Substitutions in a minibinder against Bartonella henselae uL18

The target is large ribosomal subunit protein uL18 from Bartonella henselae.

Target sequence: MVSSKDIIQRRARRVRRRIKMVSGNRLRLSIYRSNQNIYAQIIDDLRGCTLVSASTLDGDLKKSLKSGSDKEAAFAVGKLIAERAKKAGVNEVVFDRGAYVYHGRVKALAEAAREGGLNF

Starting binder sequence: QEPTLRELHAVAMYLAEELSRRGKSARAAELIQSGLPLGDPEDAEAFRDPARAERRFERFIERYPQLREPIELARRFYREVVQ

Folding the sequences together gives this model.
């Protein structure tokens, strides 16, 4: 008789392989900030392309913002990327802050994106 | 030396910032929306020299034909930047 432990272990290995494949396929919310602008992209690394983008270069934000590089701008970009993600059917991402500390502009963008409905 | 996606992403970032600096934000936004991920512009050193850049764009198209449209857009905007 095959032991219950063996059955559980085989099932666990299959589940782990599936989780690894699925997490490797997750979309990535990537940010970049410069002296003049703040950029956000939702990237599909398997396809090598950006599915959704928002930045302080967008005309919708440029008209309403005094600066492209402060916390107010970061918050606006976060709201915009979440809005566009929703329209594109993107609900879950992995947040990629790169080498940035989770503070200031990076934090403002992330919190705005979460408020807009992105899960990460 | 073969082109890499890291270098392509770097040149997209370099162009977006350069277009923005020149007051061409609509061009920069169009480039970002073309579907190229943005990378570290420090990895775009070869694109400081226009002659080297033209050869690199040709190599990118050969290496990544599935990205021909966004690469051609970047190449066109690069020519605007260097003029």
């Amino acid at each position: 008789m095959v032991s219950s432990k063996d059955i559980i272990q085989r099932r666990a290995r299959r589940v782990r392989r599936r989780i690894k494949m699925v997490s490797g396929n997750r979309l990535r919310l990537s940010i970049y900030r410069s002296n003049q602008n703040i950029y956000a992209q939702i990237i599909d690394d398997l396809r090598g392309c950006t599915l959704v983008s928002a930045s302080t270069l967008d005309g919708d934000l440029k008209k309403s913002l005094k600066s492209g590089s402060d916390k107010e701008a970061a918050f606006a970009v976060g709201k915009l990327i979440a809005e566009r993600a929703k329209k594109a059917g993107v609900n879950e991402v992995v947040f990629d802050r790169g080498a940035y500390v989770y503070h200031g502009r990076v934090k403002a963008l992330a919190e705005a994106a979460r408020e807009g409905g992105l899960n990460f | 030396q073969e082109p890499t996606l890291r270098e392509l992403h770097a040149v997209a970032m370099y162009l977006a910032e350069e277009l923005s600096r020149r007051g061409k934000s609509a061009r920069a936004a169009e480039l970002i929306q073309s579907g190229l991920p943005l990378g570290d512009p420090e990895d775009a050193e070869a694109f400081r020299d226009p002659a080297r850049a033209e050869r690199r764009f040709e190599r990118f198209i050969e290496r990544y034909p599935q990205l021909r449209e966004p690469i051609e857009l970047a190449r066109r905007f690069y020519r605007e930047v260097v003029q």

All structures are models, and whether a substitution strengthens, weakens or maintains binding is computed rather than measured.

Variant 1 changes the binder's L to Q at position 67 and is computed to be neutral. The loop leucine only grazes target G48, whereas the glutamine amide hydrogen-bonds to its backbone. This bond brings no evident gain, and the starting binder remains the parent sequence.

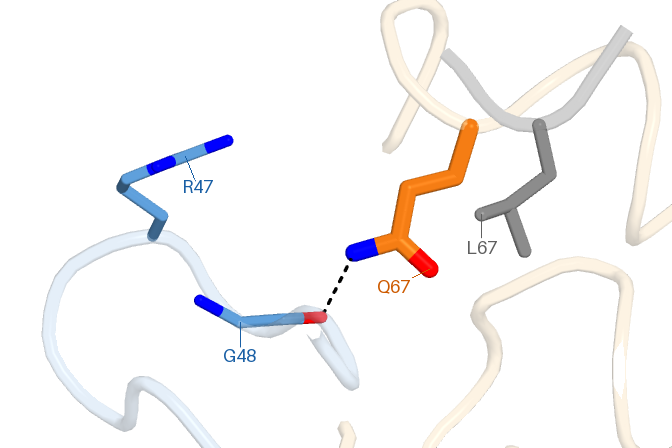
L to Q at position 67 near target R47 and G48, with old side chains gray, new ones orange and target residues blue in all close-ups. Here and below, any dashes link polar atoms that lie close in one sampled model; a bond that most other predictions lack is treated as absent in the text.

Variant 2 combines A to L at position 29, E to A at 42 and L to Q at 67, and is computed to be favorable. In helix 2, residue 29 shifts its packing from target L57 to D58. Residue 42 has no persistent contact in either form, and Q67 again bonds to target G48. The binder loses its Q33 bond to target D58 and the packing of S25 and A28 on target K62 and L57. As Q67 alone is neutral, the gain probably involves position 29 or 42. This variant becomes the parent sequence.

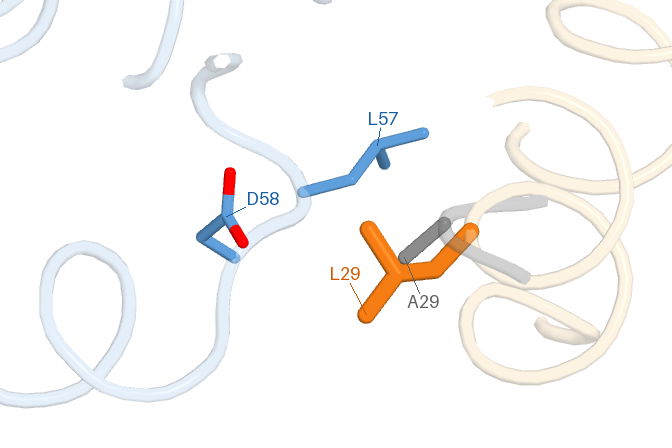
A to L at position 29, beside target L57 and D58.

With E to R at position 17, L to K at 29 and L to A at 36, variant 3 is computed to be strongly unfavorable. No reliable binding mode emerges. In the parent sequence, E17 in helix 1 hydrogen-bonds to target S34, N37 and Y39, and through a backbone bond to Q36. Arginine cannot replace a carboxylate as an acceptor, a plausible cause, although the other substitutions may contribute.

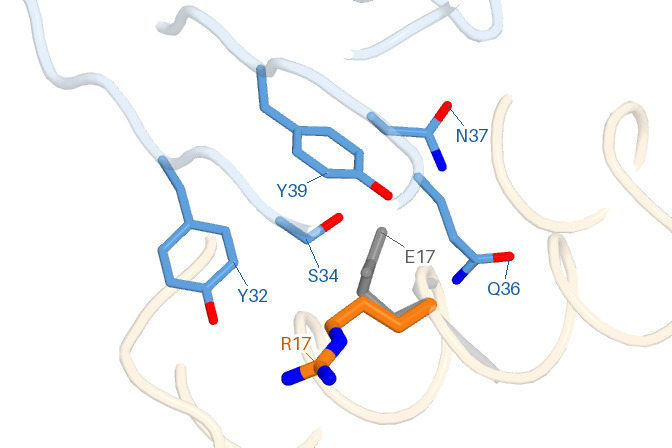
E to R at position 17, overlaid on the parent pose near target S34, Q36, N37 and Y39.

Variant 4 carries E to D at position 17, L to A at 29 and P to L at 37, and is computed to be strongly unfavorable. The shorter D17 keeps bonds to target S34 and Y39 but loses Q36 and N37, suggesting that reach matters as well as charge. A29 returns to target L57. In the loop after helix 2, P37 rests on target I43, G48 and C49, whereas leucine misses G48. Contacts gained by binder S25, Q33 and G35 apparently do not compensate.

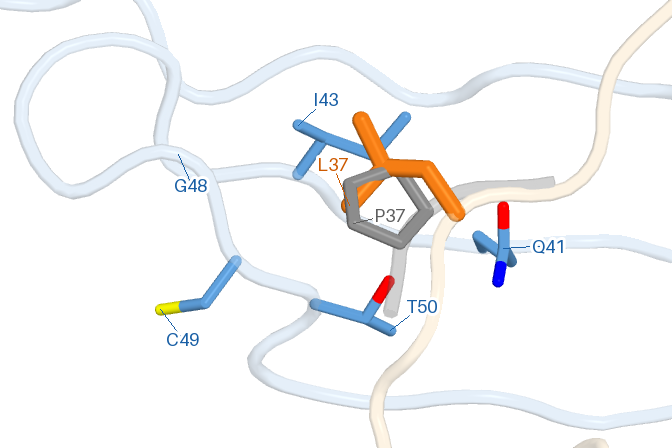
P to L at position 37, with target I43, G48 and C49.

Changing S to L at position 25, I to H at 32 and P to H at 37 gives variant 5, computed to be highly unfavorable. L25 packs against target K62 where serine formed a hydrogen bond. H32 extends its packing from target Y39 to Q41 and A54, while H37 loses target C49. The bonds from binder G35 to target T50 and binder Q67 to target G48 also disappear, suggesting that the larger rings unseat the neighboring backbone.

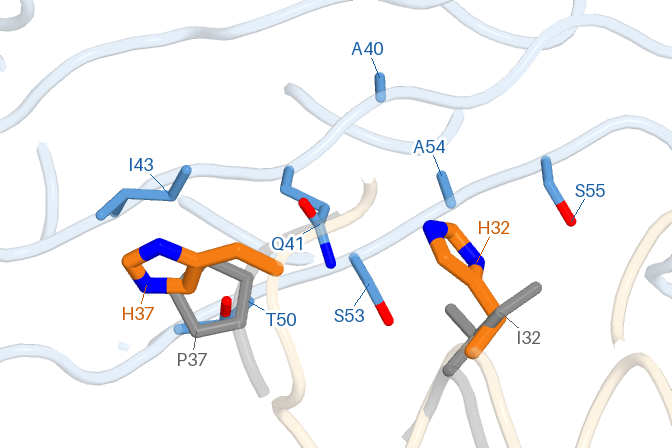
P to H at position 37 and I to H at 32, with target Q41, I43, T50 and A54.

Variant 6, S to D at position 20, is computed to be neutral. Aspartate in helix 1 preserves the hydrogen bond to target N37 and adds packing on L57 and a salt bridge with K62. The cost of desolvating the charge may offset these additions. The parent sequence is unchanged.

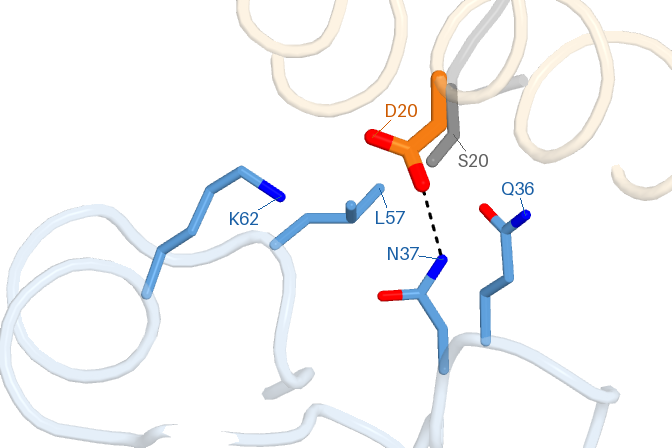
S to D at position 20 near target N37, L57 and K62, with the parent overlaid on the new pose.

In variant 7, L to D at position 29, L to P at 38 and P to K at 70 are together computed to be strongly unfavorable. The binder docks differently, with D29 leaving target D58 for S34, N37 and Y39, the partners of E17 in the parent sequence. Loop residue 38 gives up its backbone bond to target Q41 and instead meets R28 and I43. Proline's lack of an amide hydrogen could explain that loss. Position 70 makes no lasting contact before or after.

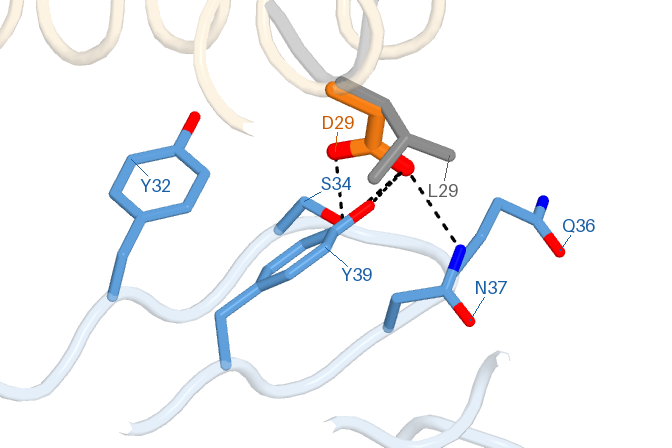
L to D at position 29 near target S34, N37 and Y39, with the parent overlaid on the new pose.

Variant 8, I to V at position 32, is computed to be favorable. Both side chains pack on target Y39, but with valine, binder A28 regains contact with target L57. Removing one carbon may let helix 2 settle closer while keeping a nonpolar surface against the tyrosine ring. This variant becomes the parent sequence.

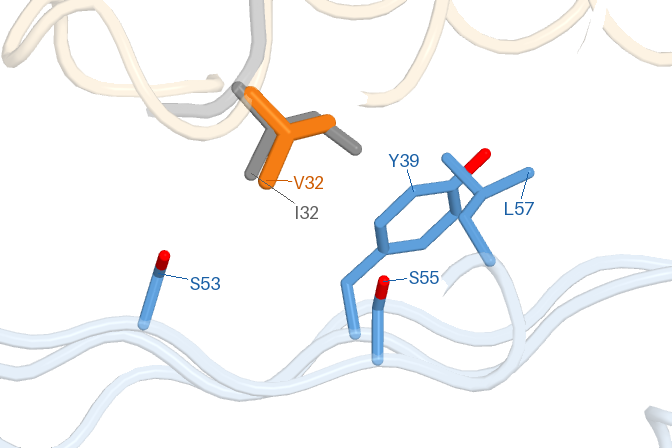
I to V at position 32, with target Y39, S53, S55 and L57.

Variant 9 introduces L to I at position 29, P to A at 37 and Q to M at 67, a set computed to be highly unfavorable. Residue 29, which now spans target L57 and D58 as leucine, reaches only L57 as isoleucine. A37 retains only target I43, and methionine cannot reproduce the Q67 bond to target G48. Binder L36 gains a backbone bond to target Q41, but the E17 bond to target Q36 and the packing of A28 are lost. These scattered losses probably add up.

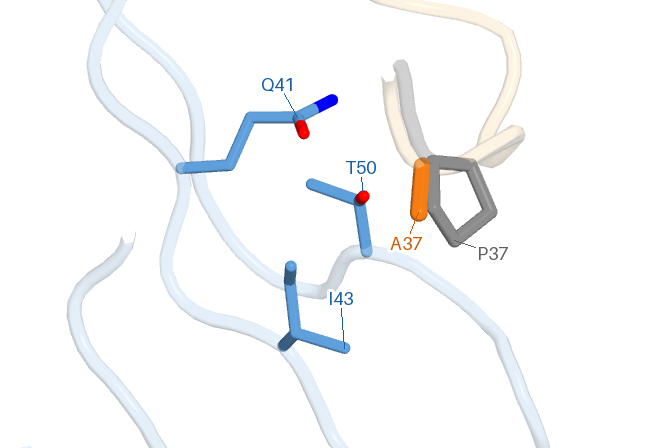
P to A at position 37 near target Q41, I43 and T50, with the parent overlaid on the new pose.

For variant 10, with R to W at position 21, G to L at 35 and P to I at 37, the effect is computed to be strongly unfavorable. W21 packs on target Q36, which arginine hardly reaches, and I37 keeps all three of proline's partners. However, L35 loses the backbone-to-backbone hydrogen bond with target T50. Glycine and proline may give this loop a shape that the replacements adopt poorly.

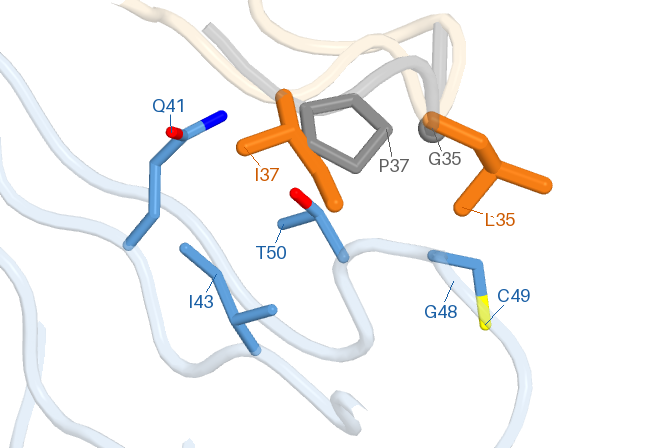
P to I at position 37 and G to L at 35 near target I43, C49 and T50, with the parent overlaid on the new pose.

Variant 11 has M to W at position 13, A to M at 16 and S to M at 25, and is computed to be unfavorable. In helix 1, M13 lies across target Y32 and Y39. W13 keeps only Y32, while M16, larger than the alanine that skimmed Y39, covers both. M25 leaves target K62 for Q36 and L57. The binder shifts, gaining bonds from H9 to target G48 and from E17 to target Y32, but E17 loses target S34, Q36 and N37. Added bulk seems to displace the helix from this polar site.

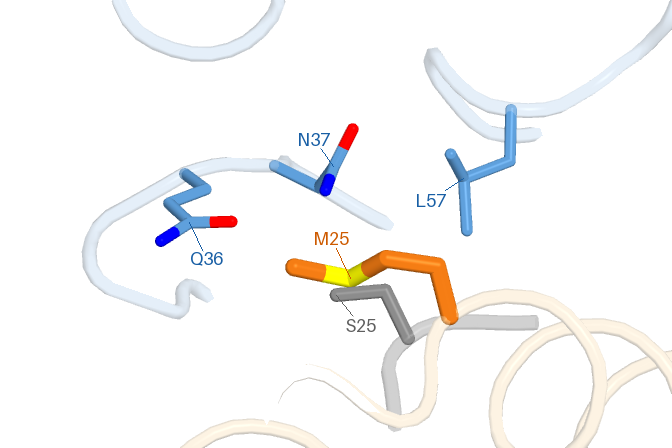
S to M at position 25 near target Q36, N37 and L57, with the parent overlaid on the new pose.

Variant 12 combines A to G at position 10, Y to R at 64, Q to E at 66 and P to A at 70, and is computed to be favorable. In the loop, Y64 has no stable target contact, whereas R64 hydrogen-bonds to the backbone of target R47, a reach suited to its long donor side chain. The other three positions lack persistent contacts before and after. The new bond is a plausible contributor, though effects on the binder's own fold cannot be excluded. All four substitutions enter the parent sequence.

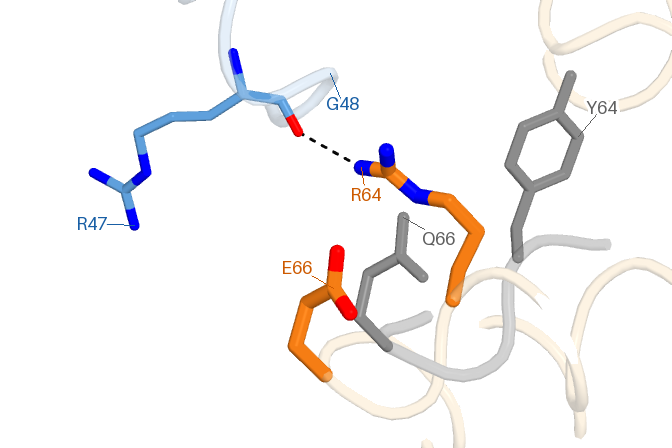
Y to R at position 64 and Q to E at 66, with target R47 and G48.

Variant 13, with M to I at position 13, L to H at 29 and P to L at 37, is computed to be unfavorable. I13 and H29 keep their predecessors' partners, but L37 loses target C49. Binder Q33 gains a bond to target S53, while binder Q67 loses its bond to target G48. A poorer loop fit is one possible explanation.

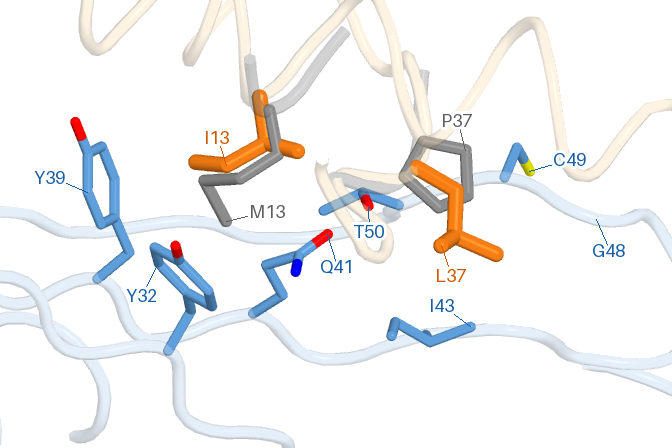
P to L at position 37 and M to I at 13, with target Y32, Y39, I43, G48 and C49.

L to M at position 36, variant 14, is computed to be neutral. Both residues make only marginal contact with target Q41 and T50, consistent with a tolerant position, although binder L38 stops packing on target Y39. The parent sequence is retained.

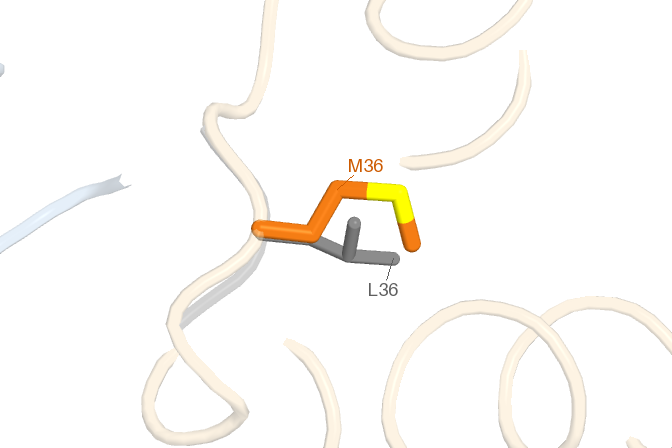
L to M at position 36, with no target residue near enough to be drawn.

Variant 15, P to E at position 37, is computed to be unfavorable. Glutamate keeps target I43 and forms a salt bridge with R28, but leaves G48 and C49 and approaches the like-charged D45. Binder L36 gains backbone bonds to target Q41 and T50. This single substitution suggests that proline's compact fit is worth more than the added polar contacts.

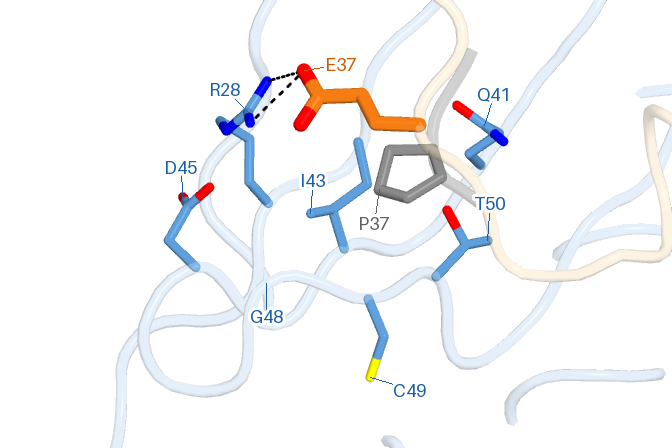
P to E at position 37, with target R28, I43, D45, G48 and C49.

Variant 16 brings together E to Q at position 17, R to L at 21, L to E at 29 and P to T at 37, and is computed to be strongly unfavorable. Its placement is too uncertain to assign contacts. It removes the E17 charge and the P37 ring and puts an acid where leucine met target D58, any of which could be responsible.

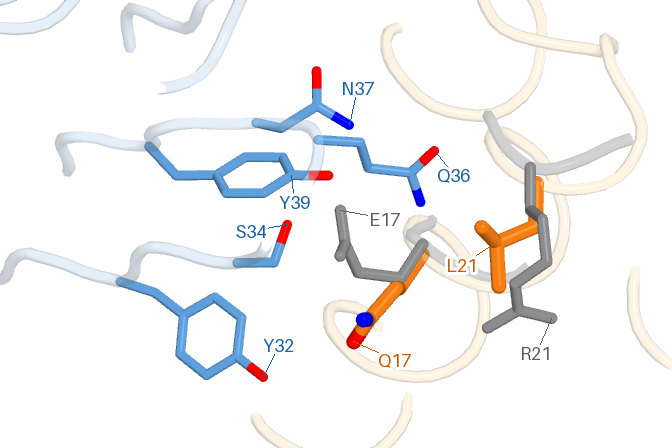
E to Q at position 17 and R to L at 21, overlaid on the parent pose near target S34, Q36, N37 and Y39.

M to K at position 13, G to A at 35 and R to Q at 64, in variant 17, are computed to be highly unfavorable. No dependable pose is obtained. Lysine would bring a charge to the methionine site on target Y32 and Y39, alanine may strain the loop at target T50, and glutamine may fall short of target R47. These possibilities cannot be separated.

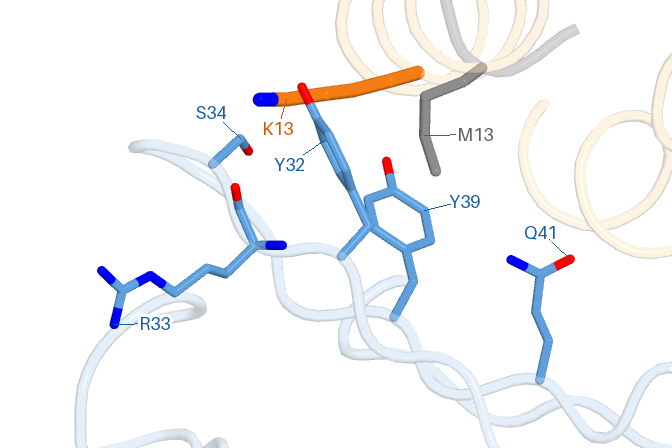
M to K at position 13, overlaid on the parent pose near target Y32 and Y39.

The best design overall is variant 12, which also carries the substitutions of variants 2 and 8. It is computed to be much more favorable than the starting binder, with a confidently predicted interface.

Final binder sequence: QEPTLRELHGVAMYLAEELSRRGKSARALELVQSGLPLGDPADAEAFRDPARAERRFERFIERRPEQREAIELARRFYREVVQ

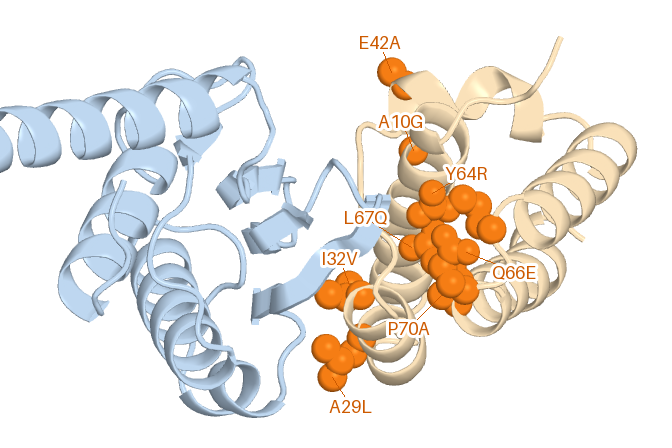
The final complex, with the target pale blue, the binder pale orange and side chains that differ from the start as orange spheres.

The predictions favor a binder that covers target Y32 and Y39 with moderately sized nonpolar side chains, here M13, V32, L38 and P41, with valine preferred over isoleucine at 32. They favor a full-length carboxylate at 17 for target S34, N37 and Y39, and a loop in which G35 bonds to target T50, P37 rests on target I43, G48 and C49, and the L38 backbone bonds to target Q41. At the edges, the best model has A28 and L29 at target L57, serines at 20 and 25 bonding to target N37 and K62, and the long donors R64 and Q67 reaching the target backbone at R47 and G48.

The predictions disfavor replacing P37, and also every variant that alters M13, E17 or G35, although those three are never changed alone. Extra bulk near the tyrosines and a proline at 38 likewise appear best avoided, and an added salt bridge does not by itself improve predicted binding.